Shaping a nanobody against a DUF4258 protein

Our target is a DUF4258 domain-containing protein from Erysipelotrichales: MDLTSKVKEIRKFAKFGLVQFSKHCHERGLERGLSQLMILDMLTDNNNTIAQYKEHYKGANHPSYVILAKCHQNKKYYHIVIYEEVSALGGRKFSVSTVYQPSQNYFSHNGRYLKKKKDRLTTAHH

Our starting nanobody is: QVQLQESGGGLVQAGGSLRLSCAASGNTSNLWVMGWYRQAPGKERELVASIGYSGNKDYADSVKGRFTISRDNAKNTVYLQMNSLKPEDTAVYYCAAKVVPGLGGGFFFFGLSQYWGQGTQVTVSS

Co-folded model of the target and the binder:
Amino acid sequence: MDLTSKVKEIRKFAKFGLVQFSKHCHERGLERGLSQLMILDMLTDNNNTIAQYKEHYKGANHPSYVILAKCHQNKKYYHIVIYEEVSALGGRKFSVSTVYQPSQNYFSHNGRYLKKKKDRLTTAHH
Amino acid sequence: QVQLQESGGGLVQAGGSLRLSCAASGNTSNLWVMGWYRQAPGKERELVASIGYSGNKDYADSVKGRFTISRDNAKNTVYLQMNSLKPEDTAVYYCAAKVVPGLGGGFFFFGLSQYWGQGTQVTVSS
């Protein structure tokens, strides 16, 4: 999987508003002070990286990605979980499942790199 | 249901300046991109300048260095400062807005809805 090409593709789709948001993602974002425009804006940042890739999302054969992005408004880093579907006509659709601040237990460098198991925290706090 | 109202057009001599304004009203919570297009008689409508939610700007090559786009998200207004005007800039200038459709449930069509103003005439005389 070429994750550099994938992050560029996701950024392009976000620039054209071609990203779906779930009701759950919307409600969770509001609880954290994030509007959908803020989340969409974060997805367009040239500095985004993919912190994690999974071939299956919740048991379905839908690739999913954890995007590391910085919010321009509050300067915080977020993980944006996005999954990919291909329509019957071969078109791609990206859907944001959830947005949260990166786990310090599992990731280093503001959420950029997954820690090795031996370096992970046994108990995470705020 | 976004309404766009342009102002600031008129007649100006070559080398002069004009400032166009476009105020958006109605359902303005999801204004993703705002910008200006122009159409001279017998020509296709062309992009002049656009500005995204985070302030990222794009200009047609023919206006770079002479025109400046800016945006006030609190007022839902976009501005086009037009300096060093040339007769070739004579056209009807249209404000445009691209809007992310509002959220419905967990699944709905994504993309951008585009809205247009009625246009304002800019005439640059020799």

The site includes a helical face of the target, where greasy Leu37, Met38 and Leu40 sit beside acidic Asp41, and loop residues around Phe21, Asp45 and His72. The nanobody lays Trp32 of CDR1, Tyr53 of CDR2 and Val100 of CDR3 against Leu37, while its Ser54 hydrogen-bonds to Asp41. More of CDR3 reaches the target's Phe16 to Phe21 stretch. Numbering is sequential along each chain, with no antibody scheme. Every structure and binding effect here is predicted by computation, and none is measured.

We begin with Trp32Tyr, which is predicted to be detrimental to binding. The tryptophan covers the target's Leu37, Leu40 and Thr44, but with tyrosine the model cannot place the nanobody reliably. A ring tipped with a polar hydroxyl may suit this largely greasy patch less well, and we keep the starting design.

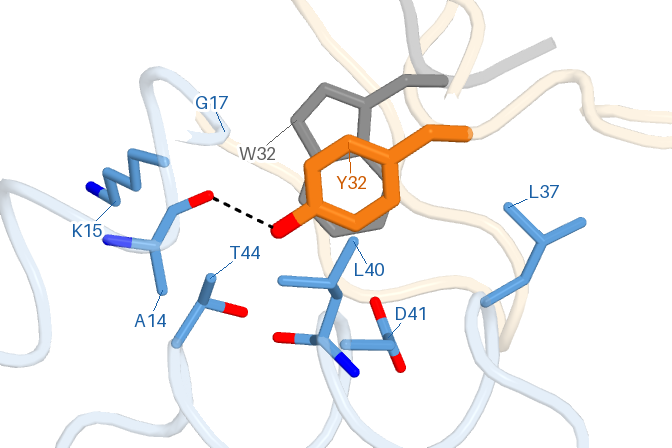
Trp32Tyr, with the old side chain gray, the new one orange, and target residues including Leu37, Leu40 and Thr44 blue. Each close-up shows one of several predicted models, with close polar atoms joined by dashes; a bond that most other predictions lack is treated as absent in the text.

The Phe109Val candidate is predicted to bind more avidly than the starting design. The phenylalanine has no stable partner, whereas valine rests on the target's Phe21, and the nanobody's Phe110 gives up Val19 and Phe21. Perhaps the smaller hydrophobic side chain lets CDR3 settle differently. This becomes the best design so far.

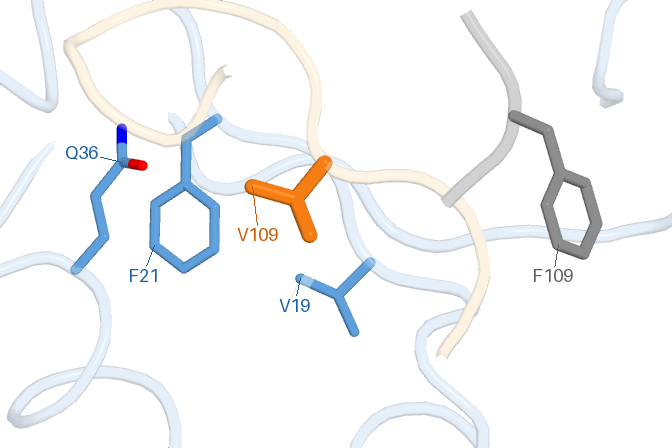
Phe109Val near the target's Val19, Phe21 and Gln36, with the old binder laid onto the new pose.

With Asn56His in CDR2, predicted affinity sinks far below the best design so far. Asparagine lies against the target's Asp41 and His72, and the histidine candidate finds no dependable pose. The ring may be hard to accommodate as this design sits, so we leave it.

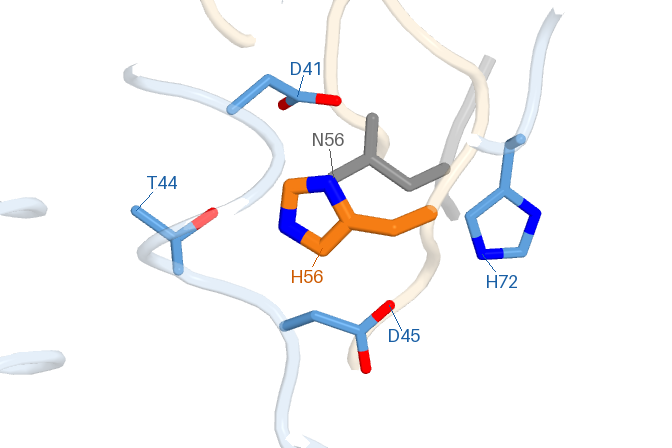
Asn56His beside the target's Asp41, Thr44, Asp45 and His72.

Next, Asn30Ser + Gly105Lys hurts predicted binding. Position 30 only grazes the target's Leu37 with either residue. Lysine loses the glycine's faint contact with His26 and Gln36, while the nanobody's Leu103 gains packing on Gln36 and Leu37. These contacts do not explain the decline, and neither replacement is kept.

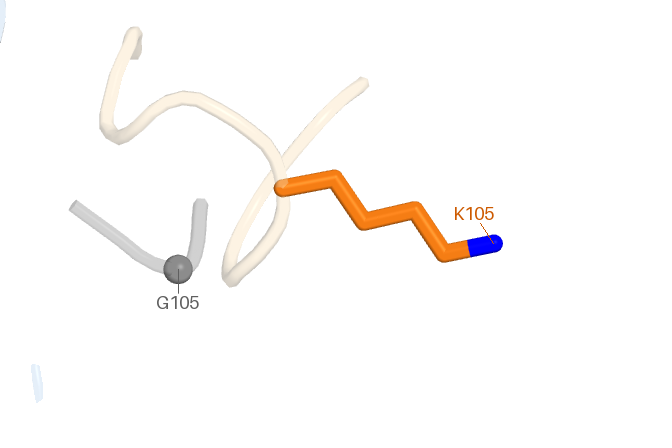
Gly105Lys, with the old binder laid onto the new pose and no target residue near enough to draw.

According to the structural model, Asn56Arg greatly decreases binding. The asparagine's packing on the target's Asp41 and His72 gives way to an uncertain pose. A positive charge near an aspartate sounds attractive, but a long side chain also has to fit, and that may be the difficulty. Asparagine stays.

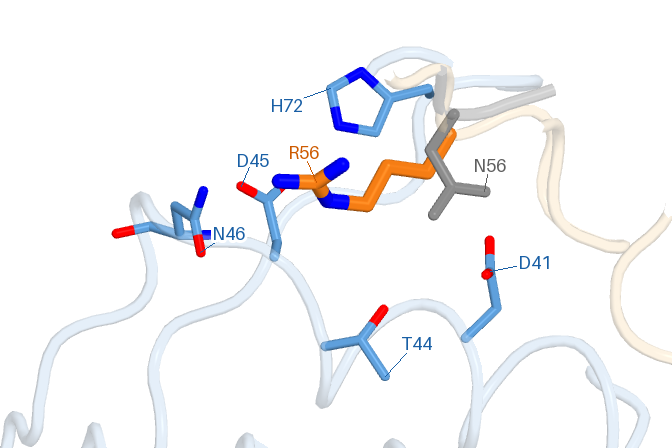
Asn56Arg with the target's Asp41, Thr44, Asp45, Asn46 and His72.

For predicted binding, Tyr53Met + Ser54Gly is strongly detrimental. Tyr53 packs on the target's Leu37 and Met38, both residues hydrogen-bond to Asp41 through their backbones, and the serine side chain bonds to it too. The candidate has no convincing placement. Losing the hydroxyl and loosening the loop could matter, though we cannot separate that from the methionine. We discard both.

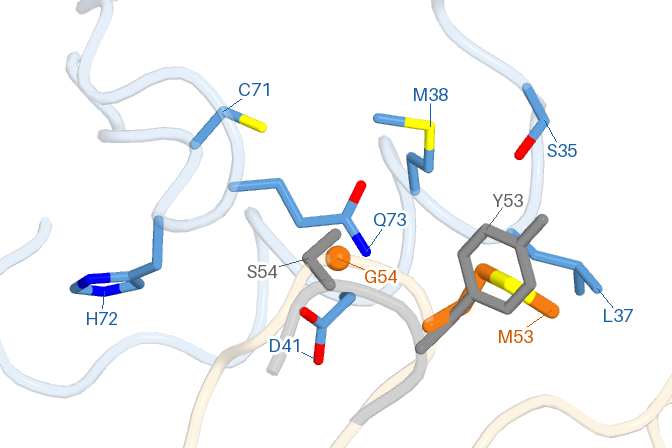
Tyr53Met + Ser54Gly among the target's Leu37, Met38, Asp41 and His72.

The Leu31Ile candidate is expected to bind less avidly than the best design so far. Both isomers merely brush the target's Leu37. However, the nanobody's Trp32 and Tyr53 trade their hydrogen bonds to Asp41 for simple packing, and Tyr53 leaves Met38. The cost seems to come through these neighbors, and we keep leucine.

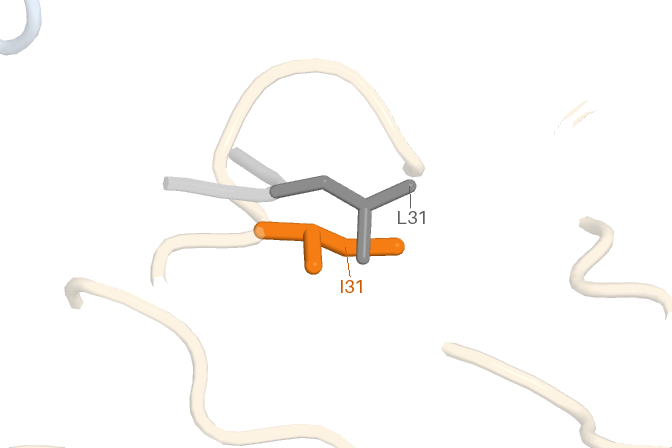
Leu31Ile, with no target residue close enough to be drawn.

With Ser54Asn + Gly104Asn, computed affinity drops far below the best design so far. Ser54 is closely engaged with the target's Asp41, Gly104 has no regular partner, and the candidate cannot be positioned with confidence. Asparagine may be too large for the serine's place, or CDR3 may need its glycine. Neither is retained.

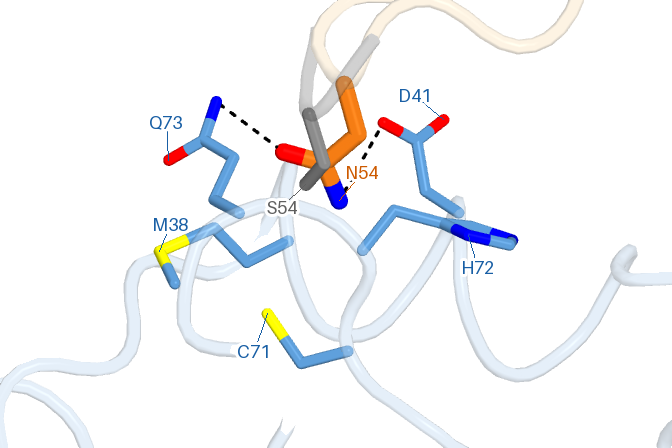
Ser54Asn near the target's Met38, Asp41, Cys71, His72 and Gln73.

The Asn30Glu + Gly106Asn change badly hurts modelled binding. Asn30 skims the target's Leu37, and Gly106 passes lightly by Phe21, Ser22, Lys23, His26 and Gln36. Afterwards no trustworthy pose emerges. A side chain at 106 could crowd that approach, though the new negative charge could also be responsible. We move on without them.

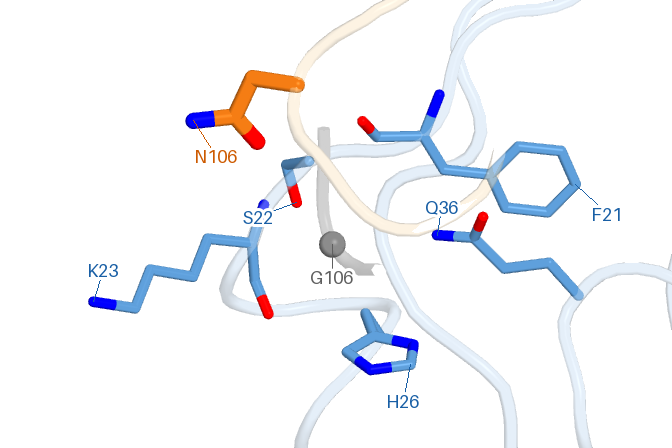
Gly106Asn near the target's Phe21, Lys23 and Gln36, with the variant laid onto the earlier design's pose.

In the model, Gly105Ser + Phe107Gly leaves binding about where it is. Serine gives up slight contact with the target's His26 and Gln36. Position 107 goes from brushing Phe21 and Gln36 to brushing Phe21, Ser22 and Lys23. That ring apparently contributes little in this design, but with no gain the pair is not adopted.

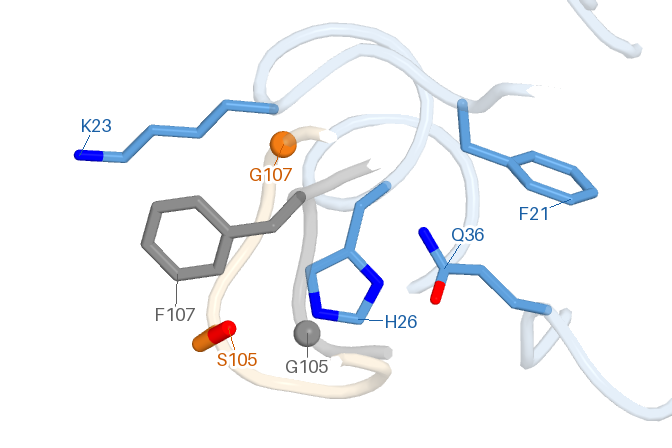
Gly105Ser + Phe107Gly with the target's Phe21, Lys23, His26 and Gln36.

For binding to the target, Trp32Leu + Tyr53Ile is predicted to be beneficial. Leucine keeps the target's Leu37 and Leu40, loses Thr44, and packs on Asp41 where tryptophan hydrogen-bonds. Isoleucine preserves the tyrosine's contacts with Leu37, Met38 and Asp41. Nearby, the nanobody's Ser54 gains a backbone hydrogen bond with His72, and its Asn56 moves from Asp41 and His72 to bond with Thr44 and pack on Asp45. Compact aliphatic side chains may let CDR2 seat better, although the credit belongs to the pair. This is now the best design so far.

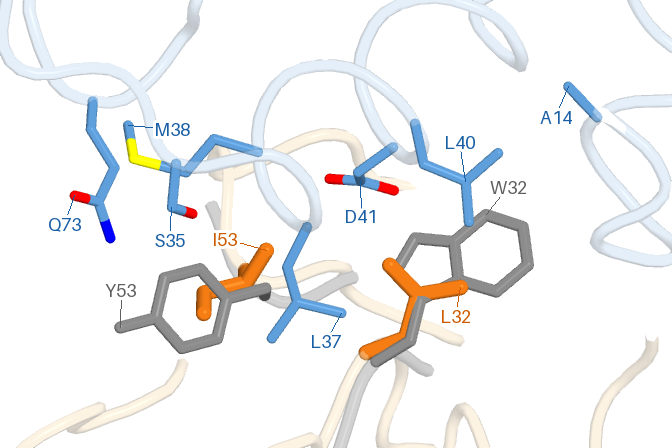
Trp32Leu + Tyr53Ile by the target's Leu37, Met38, Leu40 and Asp41.

The Phe108Arg candidate is predicted to bind about as well as the best design so far. Phenylalanine packs on the target's Gln20 and Phe21. Arginine keeps Gln20 and hydrogen-bonds to it, but loses Phe21 and approaches the like charge of Lys93, while the nanobody's Phe107 picks up Gln36. Gains and losses plausibly cancel, and phenylalanine stays.

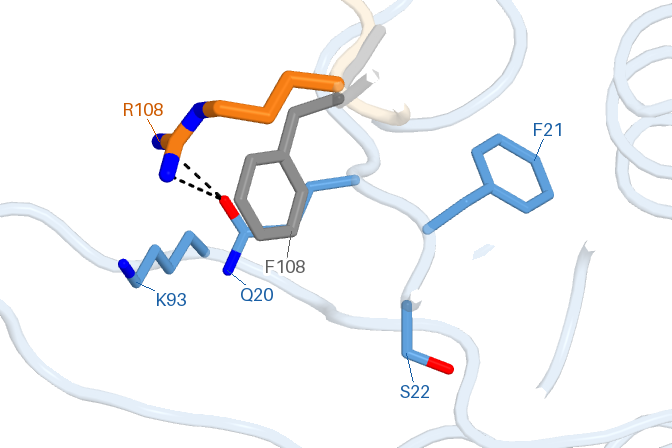
Phe108Arg with the target's Gln20, Phe21, Ser22 and Lys93.

With Leu32Gly + Asn56Arg, expected affinity falls steeply, and the pose becomes unreliable. Glycine removes the side chain covering the target's Leu37, Leu40 and Asp41, and arginine replaces the residue bonded to Thr44. Either could do harm, and arginine has already fared poorly alone. We take neither.

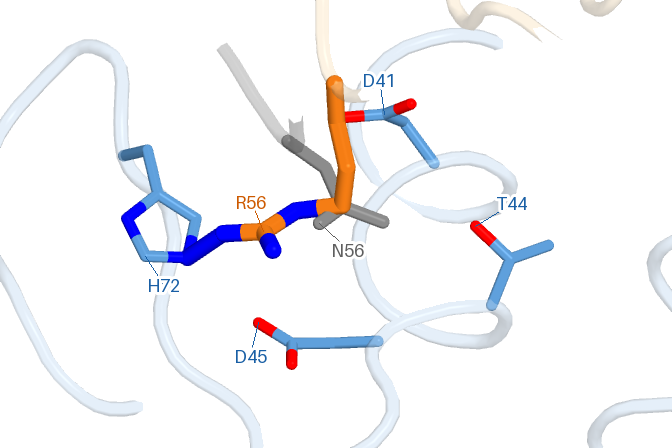
Asn56Arg near the target's Asp41, Thr44, Asp45 and His72.

The Asn56His + Leu112Met change helps predicted binding. Histidine keeps the asparagine's bond to the target's Thr44 and its packing on Asp45, and adds packing and hydrogen bonds at Asp41, reaching both side chain and backbone. Methionine shifts position 112 from Phe16 and Gly17 to Lys15. The nanobody's Asp58 also gains a bond to Asn46, its Ile53 packs on Asp41, and its Phe107 meets Gln20.

Recall that histidine alone fared very badly earlier. The smaller residues now at 32 and 53 may allow a pose that accommodates it, or the methionine may be helping. We carry both replacements forward in the best design so far.

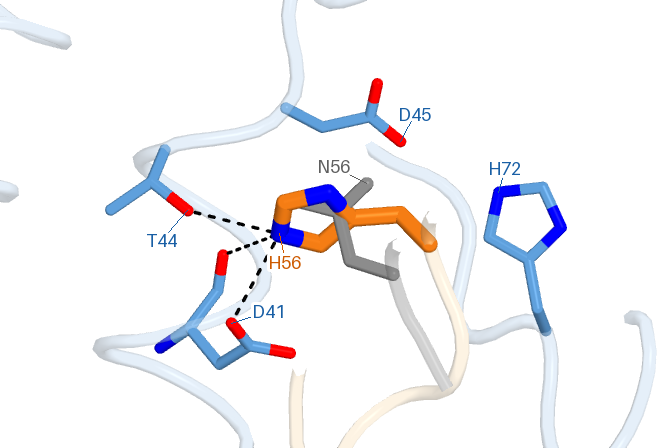
Asn56His among the target's Asp41, Thr44, Asp45 and His72.

According to the structural model, Ile53Tyr + His56Arg decreases binding. Tyrosine retains the target's Leu37 and Met38 and adds a backbone bond to Gln73, but no longer packs on Asp41. Arginine forms a salt bridge with Asp41, keeps Thr44 and Asp45, and touches His72. Yet histidine's bond to the Asp41 backbone disappears, the nanobody's Asp58 loses Asn46, and its Val100 loses Leu37. The salt bridge seemingly cannot repay the disturbed fit, so we decline the pair.

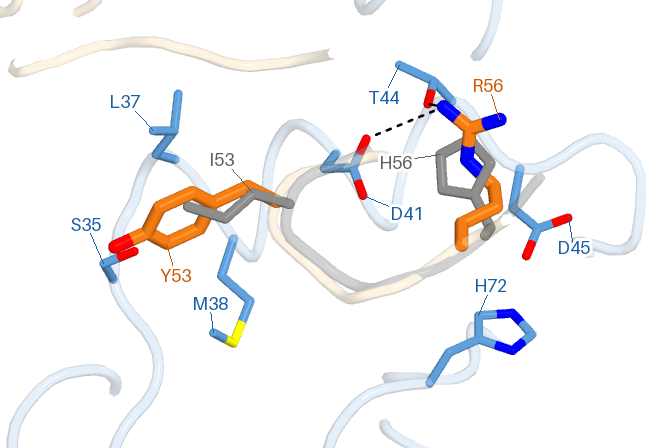
Ile53Tyr + His56Arg with the target's Leu37, Met38, Asp41, Thr44 and Asp45.

Leu31Ile, tried in this newer setting, is predicted to be neutral. Either residue only grazes the target's Leu37, and a hydrogen bond appears between the nanobody's Asn73 and the target's Gln73. This time positions 32 and 53 lose nothing, which may be why the earlier penalty is absent. Leucine remains.

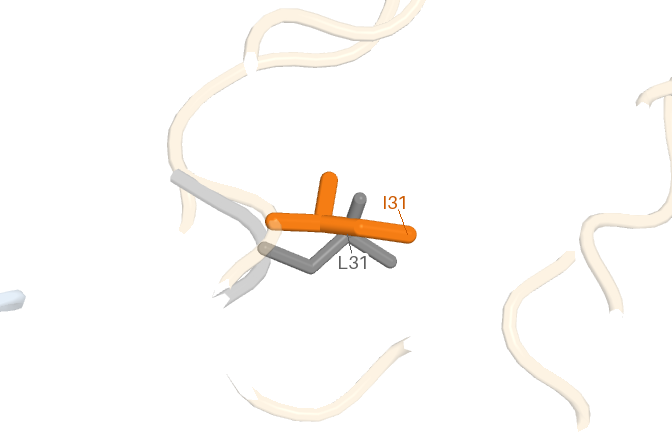
Leu31Ile, with no target residue within drawing distance.

The Gly52Arg candidate is expected to bind far less avidly than the best design so far. Glycine sits at the edge of contact with the target's Asp41, and arginine leaves the model without a credible pose. There is probably too little room beside the CDR2 residues gathered on that aspartate. We keep glycine.

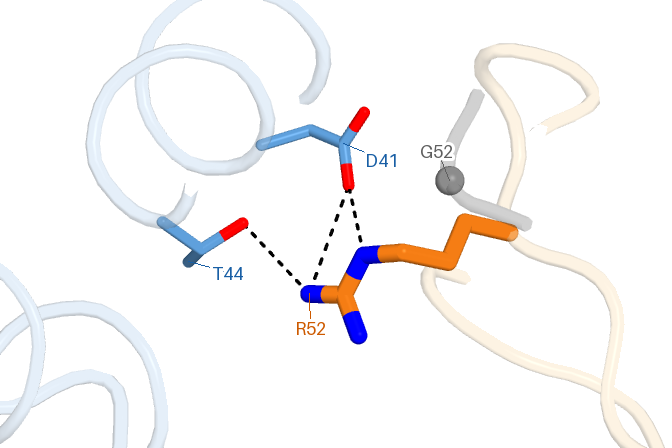
Gly52Arg near the target's Asp41 and Thr44.

With Leu31Asp + Ile53His, predicted affinity sinks far below the best design so far. Leu31 lies just by the target's Leu37, and Ile53 packs on Leu37, Met38 and Asp41. The candidate has no secure placement. Both replacements bring polar groups toward a greasy surface, a plausible cost that we cannot assign to either alone, and both are dropped.

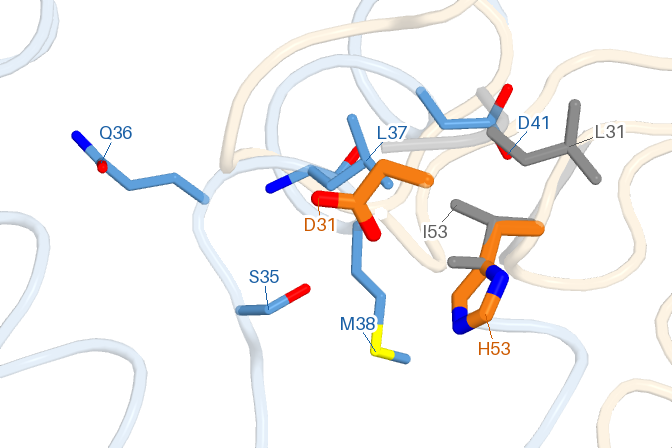
Leu31Asp + Ile53His near the target's Leu37, Met38 and Asp41, with the variant laid onto the earlier design's pose.

The best design overall therefore carries Trp32Leu + Tyr53Ile + Asn56His + Phe109Val + Leu112Met. It is predicted to bind far better than the start, with moderate confidence in the modelled interface.

Its sequence is: QVQLQESGGGLVQAGGSLRLSCAASGNTSNLLVMGWYRQAPGKERELVASIGISGHKDYADSVKGRFTISRDNAKNTVYLQMNSLKPEDTAVYYCAAKVVPGLGGGFFVFGMSQYWGQGTQVTVSS

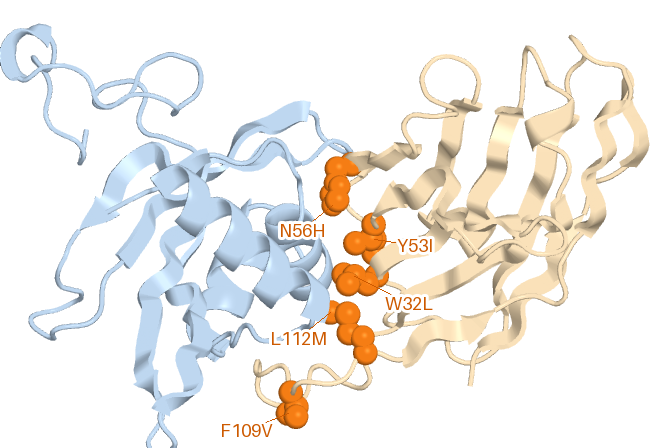
The whole final complex, with the target pale blue, the binder pale orange, and side chains that differ from the start as orange spheres.

So what does this target want? The predictions favor compact hydrophobic side chains over its Leu37, Met38 and Leu40, supplied by the nanobody's Leu32 and Ile53 with support from Val100. Around the target's Asp41 they favor closely fitted hydrogen bonding: Ser54, whose backbone also meets His72 and Gln73, and His56, which also reaches Thr44 and Asp45 but is favored only alongside Leu32, Ile53 and Met112. The nanobody's Asp58 extends this network to Asn46.

In CDR3, the predictions favor valine over phenylalanine at 109. Gly106 bonds backbone to backbone with the target's Phe21, Phe107 and Phe108 cover Gln20, Phe21 and Leu40, and Met112 rests on Lys15, although the rings at 107 and 108 each proved replaceable in earlier designs.

The predictions disfavor arginine at 52 or 56, despite the nearby acid, and tyrosine at 32. More tentatively, since the evidence comes from paired replacements, they advise against removing the side chain at 32, putting polar residues at 31 and 53, replacing Ser54, or enlarging the glycines at 104 and 106.